# Minibinder variants against FMN dependent NADH:quinone oxidoreductase

The target is FMN dependent NADH:quinone oxidoreductase from Actinomycetota.

Target sequence: MKTLWVRASPKEEHSLSSALAEAFLQAAPSAAVGDVERFSVWSEEMLVFGREAAFAKFAPLYGERRTPEQKQVWSDVLAEIDRVRQFDRLVISSPMWNWHVPHALKAWIDIIVQPMASFTVNERGEHVGTLGAGKPVQLILTRSSAYDGNRADLQDFQRPYLEYVFTMLGYTVETLVVEPTTRWTAEERAQMREAALETARRAGAGLAGGAG

Starting binder: MAEYKKNTMKTFKATGLSKEAKEIAKLLKEKLGFDEEDVVSLLAGMLMAVLSSGGEKAKRKLKKLSKKVIKAASEVKEEEFPKVYVAADEELDN

The predicted pose of the binder on its target:
């Protein structure tokens, strides 16, 4: 059993979403999570999905051969997808940025969501995920405001987007949301943080193999 | 690469075009000097170009495109081939 923890917050010790994921994983049965590999989308190990990666993807469609650099970049993209495929569970912790995900998490998603590598198309033209294979993904999401439907002026593009993408890739997705995370006095913030950590521990302790 | 190639060939098989995919690969490697990675990437690109159409329309487009690529690869030299196939006018979703 191998778990990949994907961390989308650039804040080290100040990240609530990261602290929640840590509490979740520490409370989880060893049989459910096994060896945990940590990956920050902000780390030096993170691939750059820039102009060269995009050209490498589409060069054959435009009648062009790839340069050696483009071939290497594409090989690195495919290798990252194959690396993610080796894990039995994903845990993805993320704050909400601008009603969506942080751009570095989106960049990682753009790397791992690739036709013929992480999804295919069936005979009816439907997308079929090949990366997830029914494996569990735990999303651990934080946001400063509450998105519980009581505020017509607020729209959540973080949770629906992440649930859609990982479901399409073939994962079984569970989501833990902590909101709101602001508008607290120092005392209220400490109490909110401890309550949120306890919620994360209970969710982690409740894991069974394969349920996610 | 191995998973990428496997999924590409499986998708061609699901559309009933395994024979065409193998002939394209043979022509590209033997006549035009493509390596394995370039062949797989071209085949995957062909799928990407047509799959937004969905269903039977995507299958028909893929068959027509495969015949066009086979004819062009049979008739042209390596330095001319990159202009034989054309990407779809629309931007791909991924």
């Amino acid at each position: 059993m191998k778990t990949l923890w994907v961390r989308a917050s650039p804040k080290e010790e100040h990240s609530l979403s990261s602290a929640l994921a840590e509490a979740f994983l520490q409370a989880a049965p060893s049989a459910a999570v096994g060896d945990v590999e940590r990956f920050s989308v902000w780390s030096e190990e993170m691939l750059v999905f820039g102009r060269e990666a995009a050209f490498a993807k589409f060069a054959p469609l435009y009648g062009e051969r790839r340069t050696p650099e483009q071939k290497q970049v594409w090989s690195d993209v495919l290798a990252e997808i194959d690396r993610v495929r080796q894990f039995d569970r994903l845990v993805i912790s993320s704050p909400m940025w601008n009603w969506h995900v942080p751009h570095a998490l989106k960049a990682w998603i753009d790397i791992i969501v690739q036709p013929m590598a992480s999804f295919t198309v069936n005979e009816r033209g439907e997308h079929v995920g090949t990366l997830g294979a029914g494996k569990p993904v735990q999303l651990i999401l934080t946001r400063s405001s509450a998105y519980d439907g009581n505020r017509a002026d607020l729209q959540d593009f973080q949770r629906p987007y992440l649930e859609y993408v990982f479901t399409m890739l073939g994962y079984t997705v569970e989501t833990l949301v902590v909101e709101p995370t602001t508008r607290w006095t120092a005392e209220e913030r400490a109490q909110m943080r401890e309550a949120a950590l306890e919620t994360a521990r209970r969710a982690g302790a409740g894991l069974a193999g394969g349920a996610g | 690469m191995a998973e990428y190639k496997k999924n590409t060939m499986k998708t061609f098989k699901a559309t009933g075009l395994s024979k065409e995919a193998k002939e394209i690969a043979k022509l590209l490697k033997e006549k035009l000097g493509f390596d394995e990675e370039d062949v797989v990437s071209l085949l995957a690109g062909m799928l990407m170009a047509v799959l937004s159409s969905g269903g039977e329309k995507a299958k028909r487009k893929l068959k027509k495109l495969s015949k066009k690529v086979i004819k062009a690869a049979s008739e042209v030299k390596e330095e001319e081939f990159p202009k034989v196939y054309v990407a779809a006018d629309e931007e791909l979703d991924n």

All structures and outcomes here are computed predictions, not laboratory measurements.

## Variant 1

Q: The starting binder is our template. What does A49->Y do in its helix 3?

A: The variant is predicted to bind far worse. A49 only grazes target L61, and with tyrosine the binder cannot be placed reliably. The ring may be too large for the space.

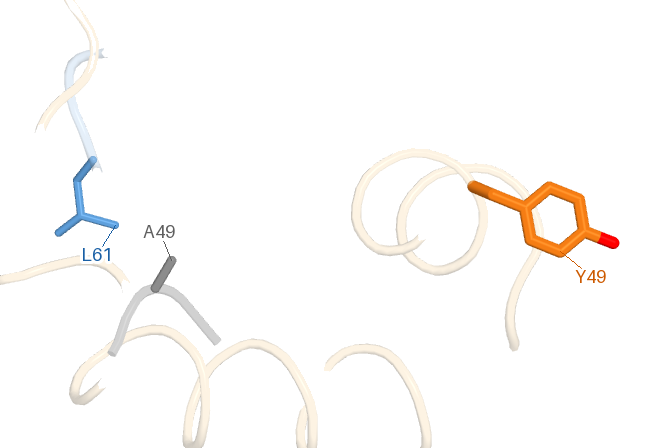
A49->Y near target L61, laid onto the template's pose, with the old side chain gray, the new one orange and the target blue. Dashes in these pictures mark polar contacts in a single prediction; the description keeps to bonds found in a majority of the models.

## Variant 2

Q: What about T8->M in helix 1 with M46->F in helix 3?

A: Predicted binding is worse. T8 lightly touches target M116, as M46 does target L61. Either larger side chain might crowd the interface, but the new pose is too uncertain to tell.

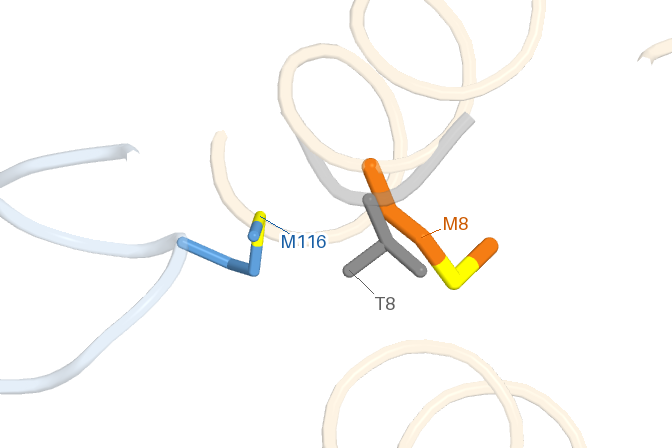
T8->M beside target M116.

## Variant 3

Q: How does the loop substitution F34->D fare with A87->R in helix 5?

A: This pair is predicted to bind far worse. F34 rests against target R65, while A87 grazes target L61. No dependable pose emerges, so lost ring packing and a bulky charge beside leucine are both only possible causes.

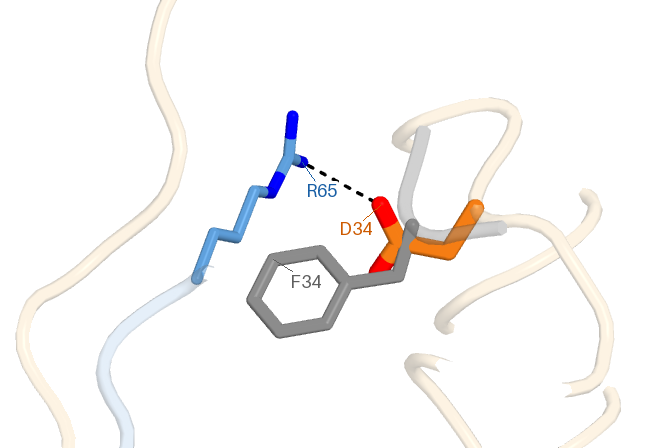
F34->D beside target R65.

## Variant 4

Q: What follows from D35->P in the loop and Y85->M in helix 5?

A: Binding is expected to be worse. The substitutions remove an acid paired with target K71 and a ring lying against target P60, L61 and G63. Either loss could matter, though the new arrangement is unresolved.

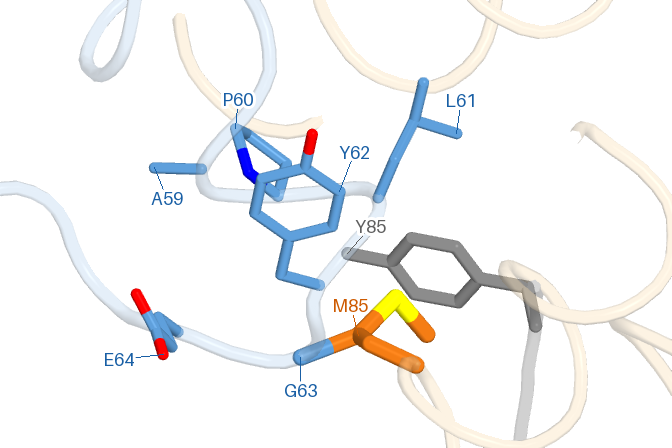
Y85->M with the target stretch from A59 to E64.

## Variant 5

Q: What if T11->K (helix 1), E37->K and D38->W (helix 3), and P82->H (helix 5) come together?

A: The prediction is far worse binding, with no trustworthy pose. In the template, E37 touches target K71 and D38 forms a salt bridge with it. T11 brushes target M116, T120 and V121, and P82 brushes target G63. Replacing acids with lysine and tryptophan plausibly disfavors a positive patch, but no substitution is isolated.

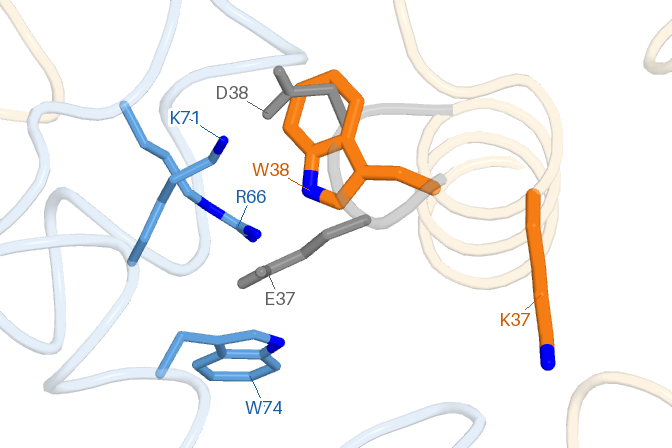
D38->W and E37->K, laid onto the template's pose, near target R66, K71 and W74.

## Variant 6

Q: What does T15->F do in helix 1?

A: It is predicted to bind better, and becomes the template. T15 has no steady partner, whereas phenylalanine reaches target V121, probably covering exposed nonpolar surface. Binder T11, M48 and L51 also gain packing against target M116, L61 and P115, respectively.

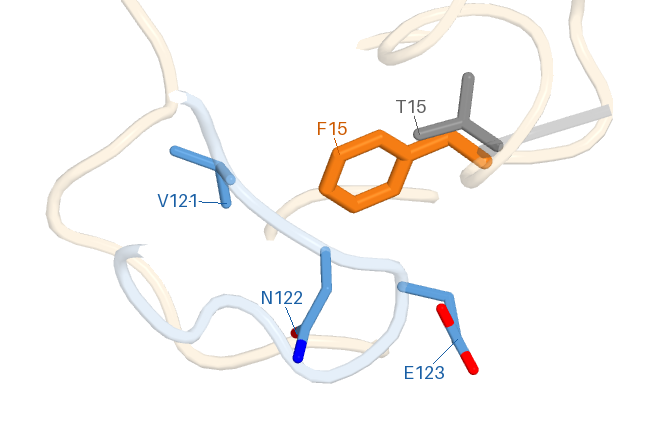
T15->F beside target V121, N122 and E123.

## Variant 7

Q: How does L51->M in helix 3 compare?

A: Predicted binding is about the same, so the template keeps leucine. L51 meets target P115 and V121; methionine retains these and adds target M116 and F119. Either side chain seems to suit this hydrophobic patch, and the wider reach brings no clear benefit.

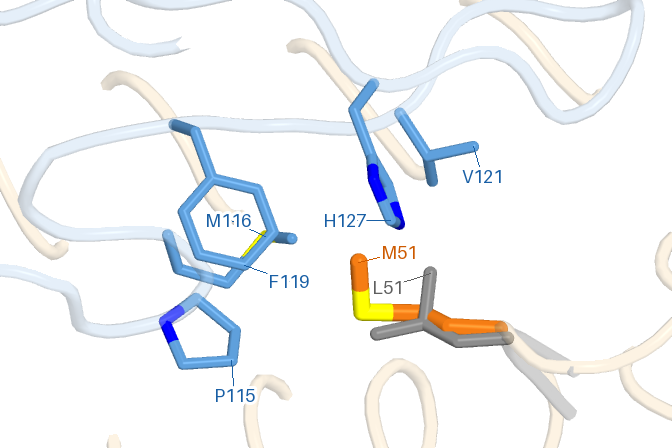
L51->M among target P115, M116, F119 and V121.

## Variant 8

Q: What happens with E3->Y and N7->G, both in helix 1?

A: The variant is predicted to bind worse. Position 3 contacts target R85 either way. Glycine, however, loses N7's hydrogen bond to the target M116 backbone and most of its packing with target M116 and T120. The backbone bond between binder G55 and target R124 also disappears. Glycine, which tends to destabilize helices, is the likelier cause, though it is not tested alone.

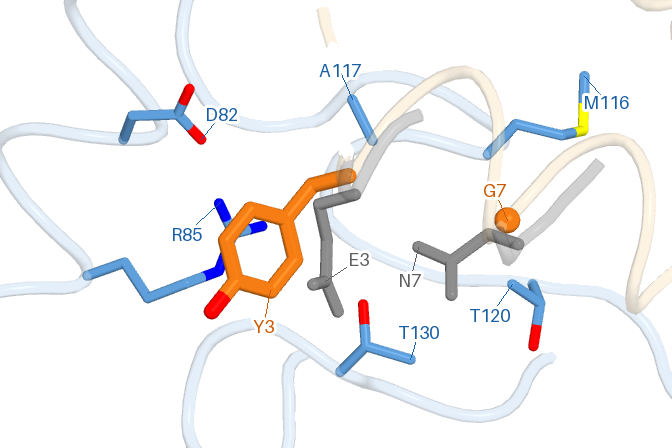
N7->G and E3->Y near target R85, M116 and T120.

## Variant 9

Q: In the same helix, what about E3->Q with Y4->K?

A: Modelled binding is far worse. Q3 still touches target R85. Y4 lies against target W74, L78, M116 and A117, of which lysine keeps only L78 and M116. Binder T11, L51 and Y85 also lose packing, although F15 gains target N122. A charged chain probably replaces the ring poorly in this nonpolar patch, but Q3 may contribute.

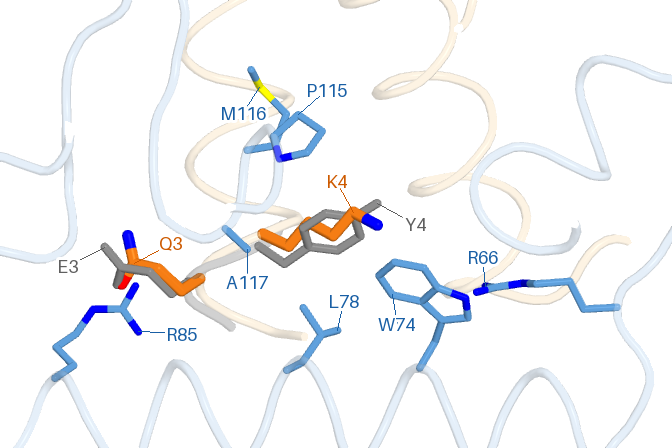
Y4->K and E3->Q near target W74, L78, R85, M116 and A117.

## Variant 10

Q: Where do T8->V in helix 1 and F34->Y in the loop lead?

A: Expected binding is essentially unchanged, and the template stays. Valine turns a glancing touch on target M116 into packing, tyrosine lies against target R65 as phenylalanine does, and binder M1 picks up target L78. Both substitutions roughly preserve shape, which may explain the tie.

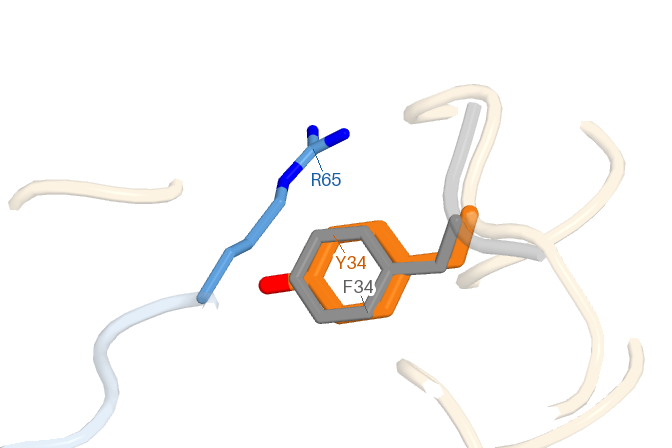
F34->Y beside target R65.

## Variant 11

Q: And F34->W in the loop with D89->I in helix 5?

A: Better binding is predicted, and both substitutions join the template. Tryptophan keeps the contact with target R65, perhaps offering arginine a broader aromatic face. I89 grazes target L61, where D89 has no steady contact. Binder P82 gains packing with target E64, and binder Y85 hydrogen-bonds to the target P60 backbone. Neither substitution can be credited alone.

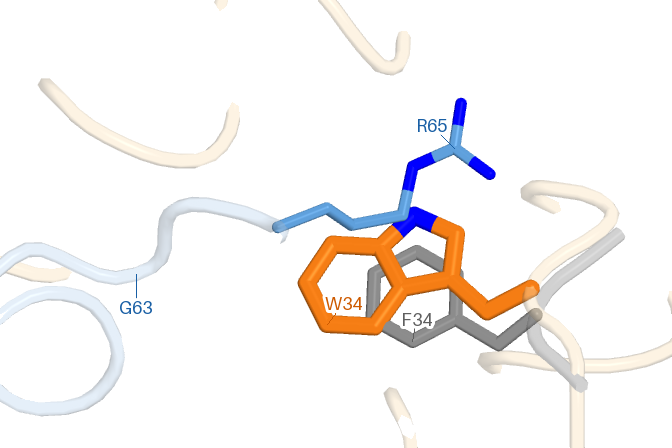
F34->W near target G63 and R65.

## Variant 12

Q: What comes of F15->D in helix 1 with S41->M in helix 3?

A: The pair is predicted to bind worse. F15, which in this template lies against target N122 and E123, gives way to an aspartate without a steady partner. M41 trades serine's hydrogen bond to target R66 for packing with target P60, R66 and W74. Binder T11 and A44 lose their packing on target M116. The missing ring, the missing bond or both could be responsible.

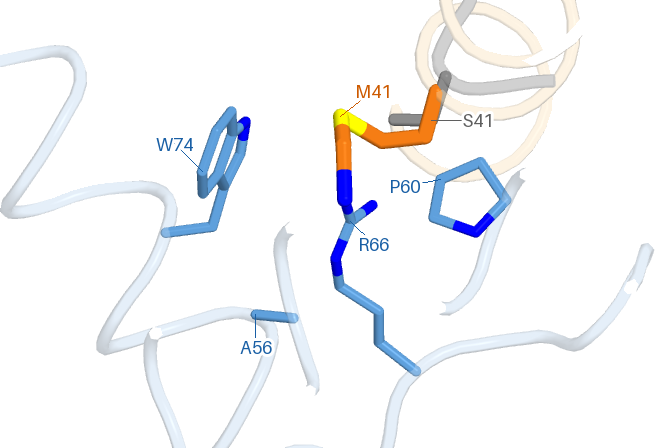
S41->M among target A56, P60, R66 and W74.

## Variant 13

Q: How do T11->G (helix 1), L51->M (helix 3), A58->M (helix 4) and V86->I (helix 5) fare together?

A: This variant is predicted to bind better and becomes the template. M58 reaches target V121, with which alanine has no steady contact. M51 keeps target V121 and exchanges P115 for M116 and F119, while I86 meets target Y62 as valine does. G11 gives up target M116 and only skims T120 and V121.

Binder N7 gains hydrogen bonds to target T120 and T130 and shifts its packing from the former to the latter; binder Y85 loses its bond to target P60. Fuller coverage of target V121 may help, but L51->M alone makes no clear difference, so the gain belongs to the set.

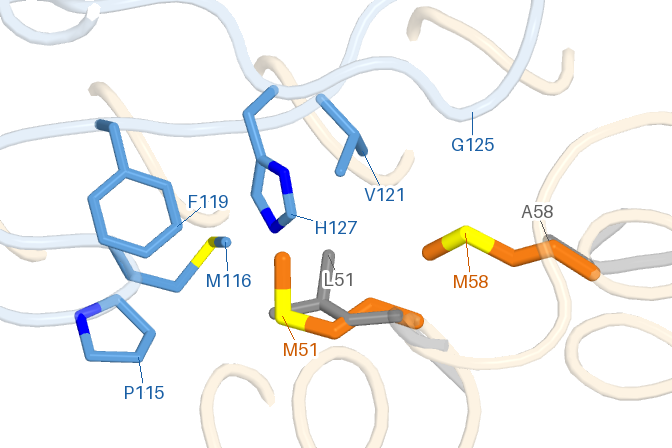
L51->M and A58->M near target P115, M116, F119 and V121.

## Variant 14

Q: What is the effect of A14->Q in helix 1 with W34->D in the loop?

A: Computed binding is far worse. Q14 keeps alanine's contact with target N122 and adds a hydrogen bond to the target V121 backbone. D34 loses hold of target R65 despite its opposite charge, and binder N7 loses its bonds to target T120 and T130. Both variants carrying D34 fare badly, which implicates the lost ring, although neither isolates it.

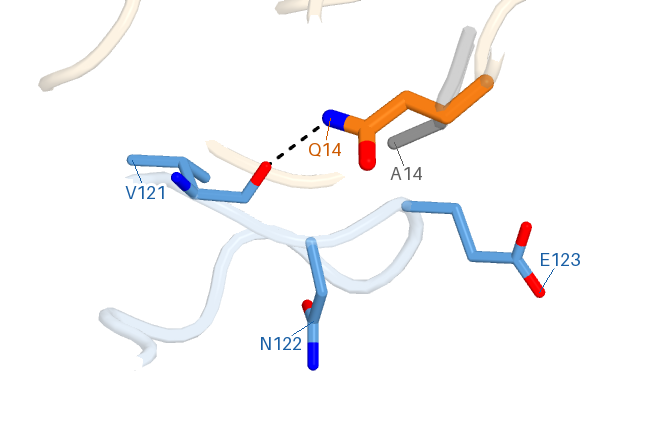
A14->Q beside target V121, N122 and E123.

## Variant 15

Q: What about T8->V in helix 1 with S41->D in helix 3?

A: It is predicted to bind worse. Valine again packs more closely than threonine against target M116. D41 replaces serine's hydrogen bond to target R66 with a salt bridge and touches target P60. Meanwhile, binder M48 loses target K57, and binder Y85 loses target L61. Since T8->V is tolerated in variant 10, suspicion falls on aspartate, whose charge may be costly to bury.

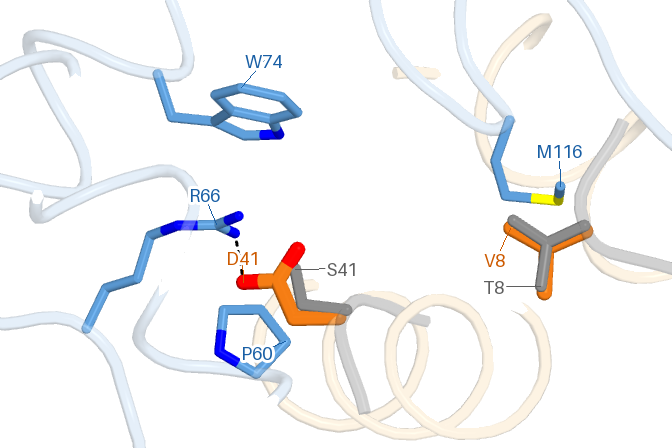
S41->D and T8->V near target P60, R66, W74 and M116.

## What the target wants

The best design is variant 13, predicted to bind far better than the start. It carries T11->G, T15->F, F34->W, L51->M, A58->M, V86->I and D89->I.

Final binder: MAEYKKNTMKGFKAFGLSKEAKEIAKLLKEKLGWDEEDVVSLLAGMLMAVMSSGGEKMKRKLKKLSKKVIKAASEVKEEEFPKVYIAAIEELDN

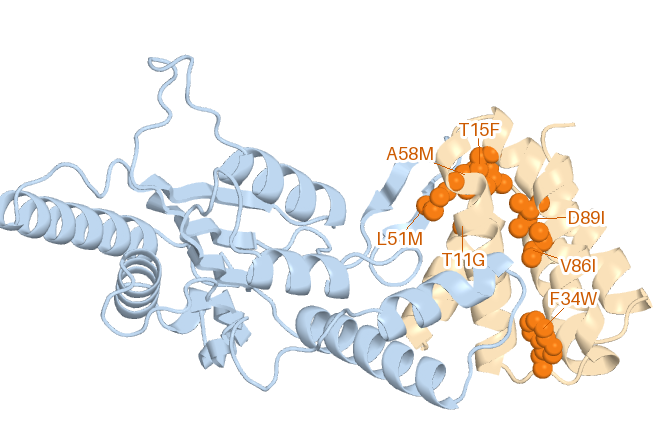
The final complex, with the target pale blue, the binder pale orange and side chains that differ from the start as orange spheres.

The predictions favor hydrophobic coverage around target V121, supplied by binder F15, M51 and M58; only F15 shows a benefit on its own. They also favor aromatic rings at binder position 4 against target W74, L78 and M116, at 34 against target R65, and at 85 against target L61 to G63.

Among polar residues, they favor binder N7 bonding to the target backbone at M116, acids at binder positions 35, 37 and 38 near target K71, and a small, neutral serine at 41 facing target R66.

They disfavor tyrosine at binder position 49. Judging from combined substitutions, they also disfavor glycine at 7, methionine or aspartate at 41, and charged replacements for the rings at 4, 15 and 34. Extra contacts, even a salt bridge, do not guarantee better predicted binding.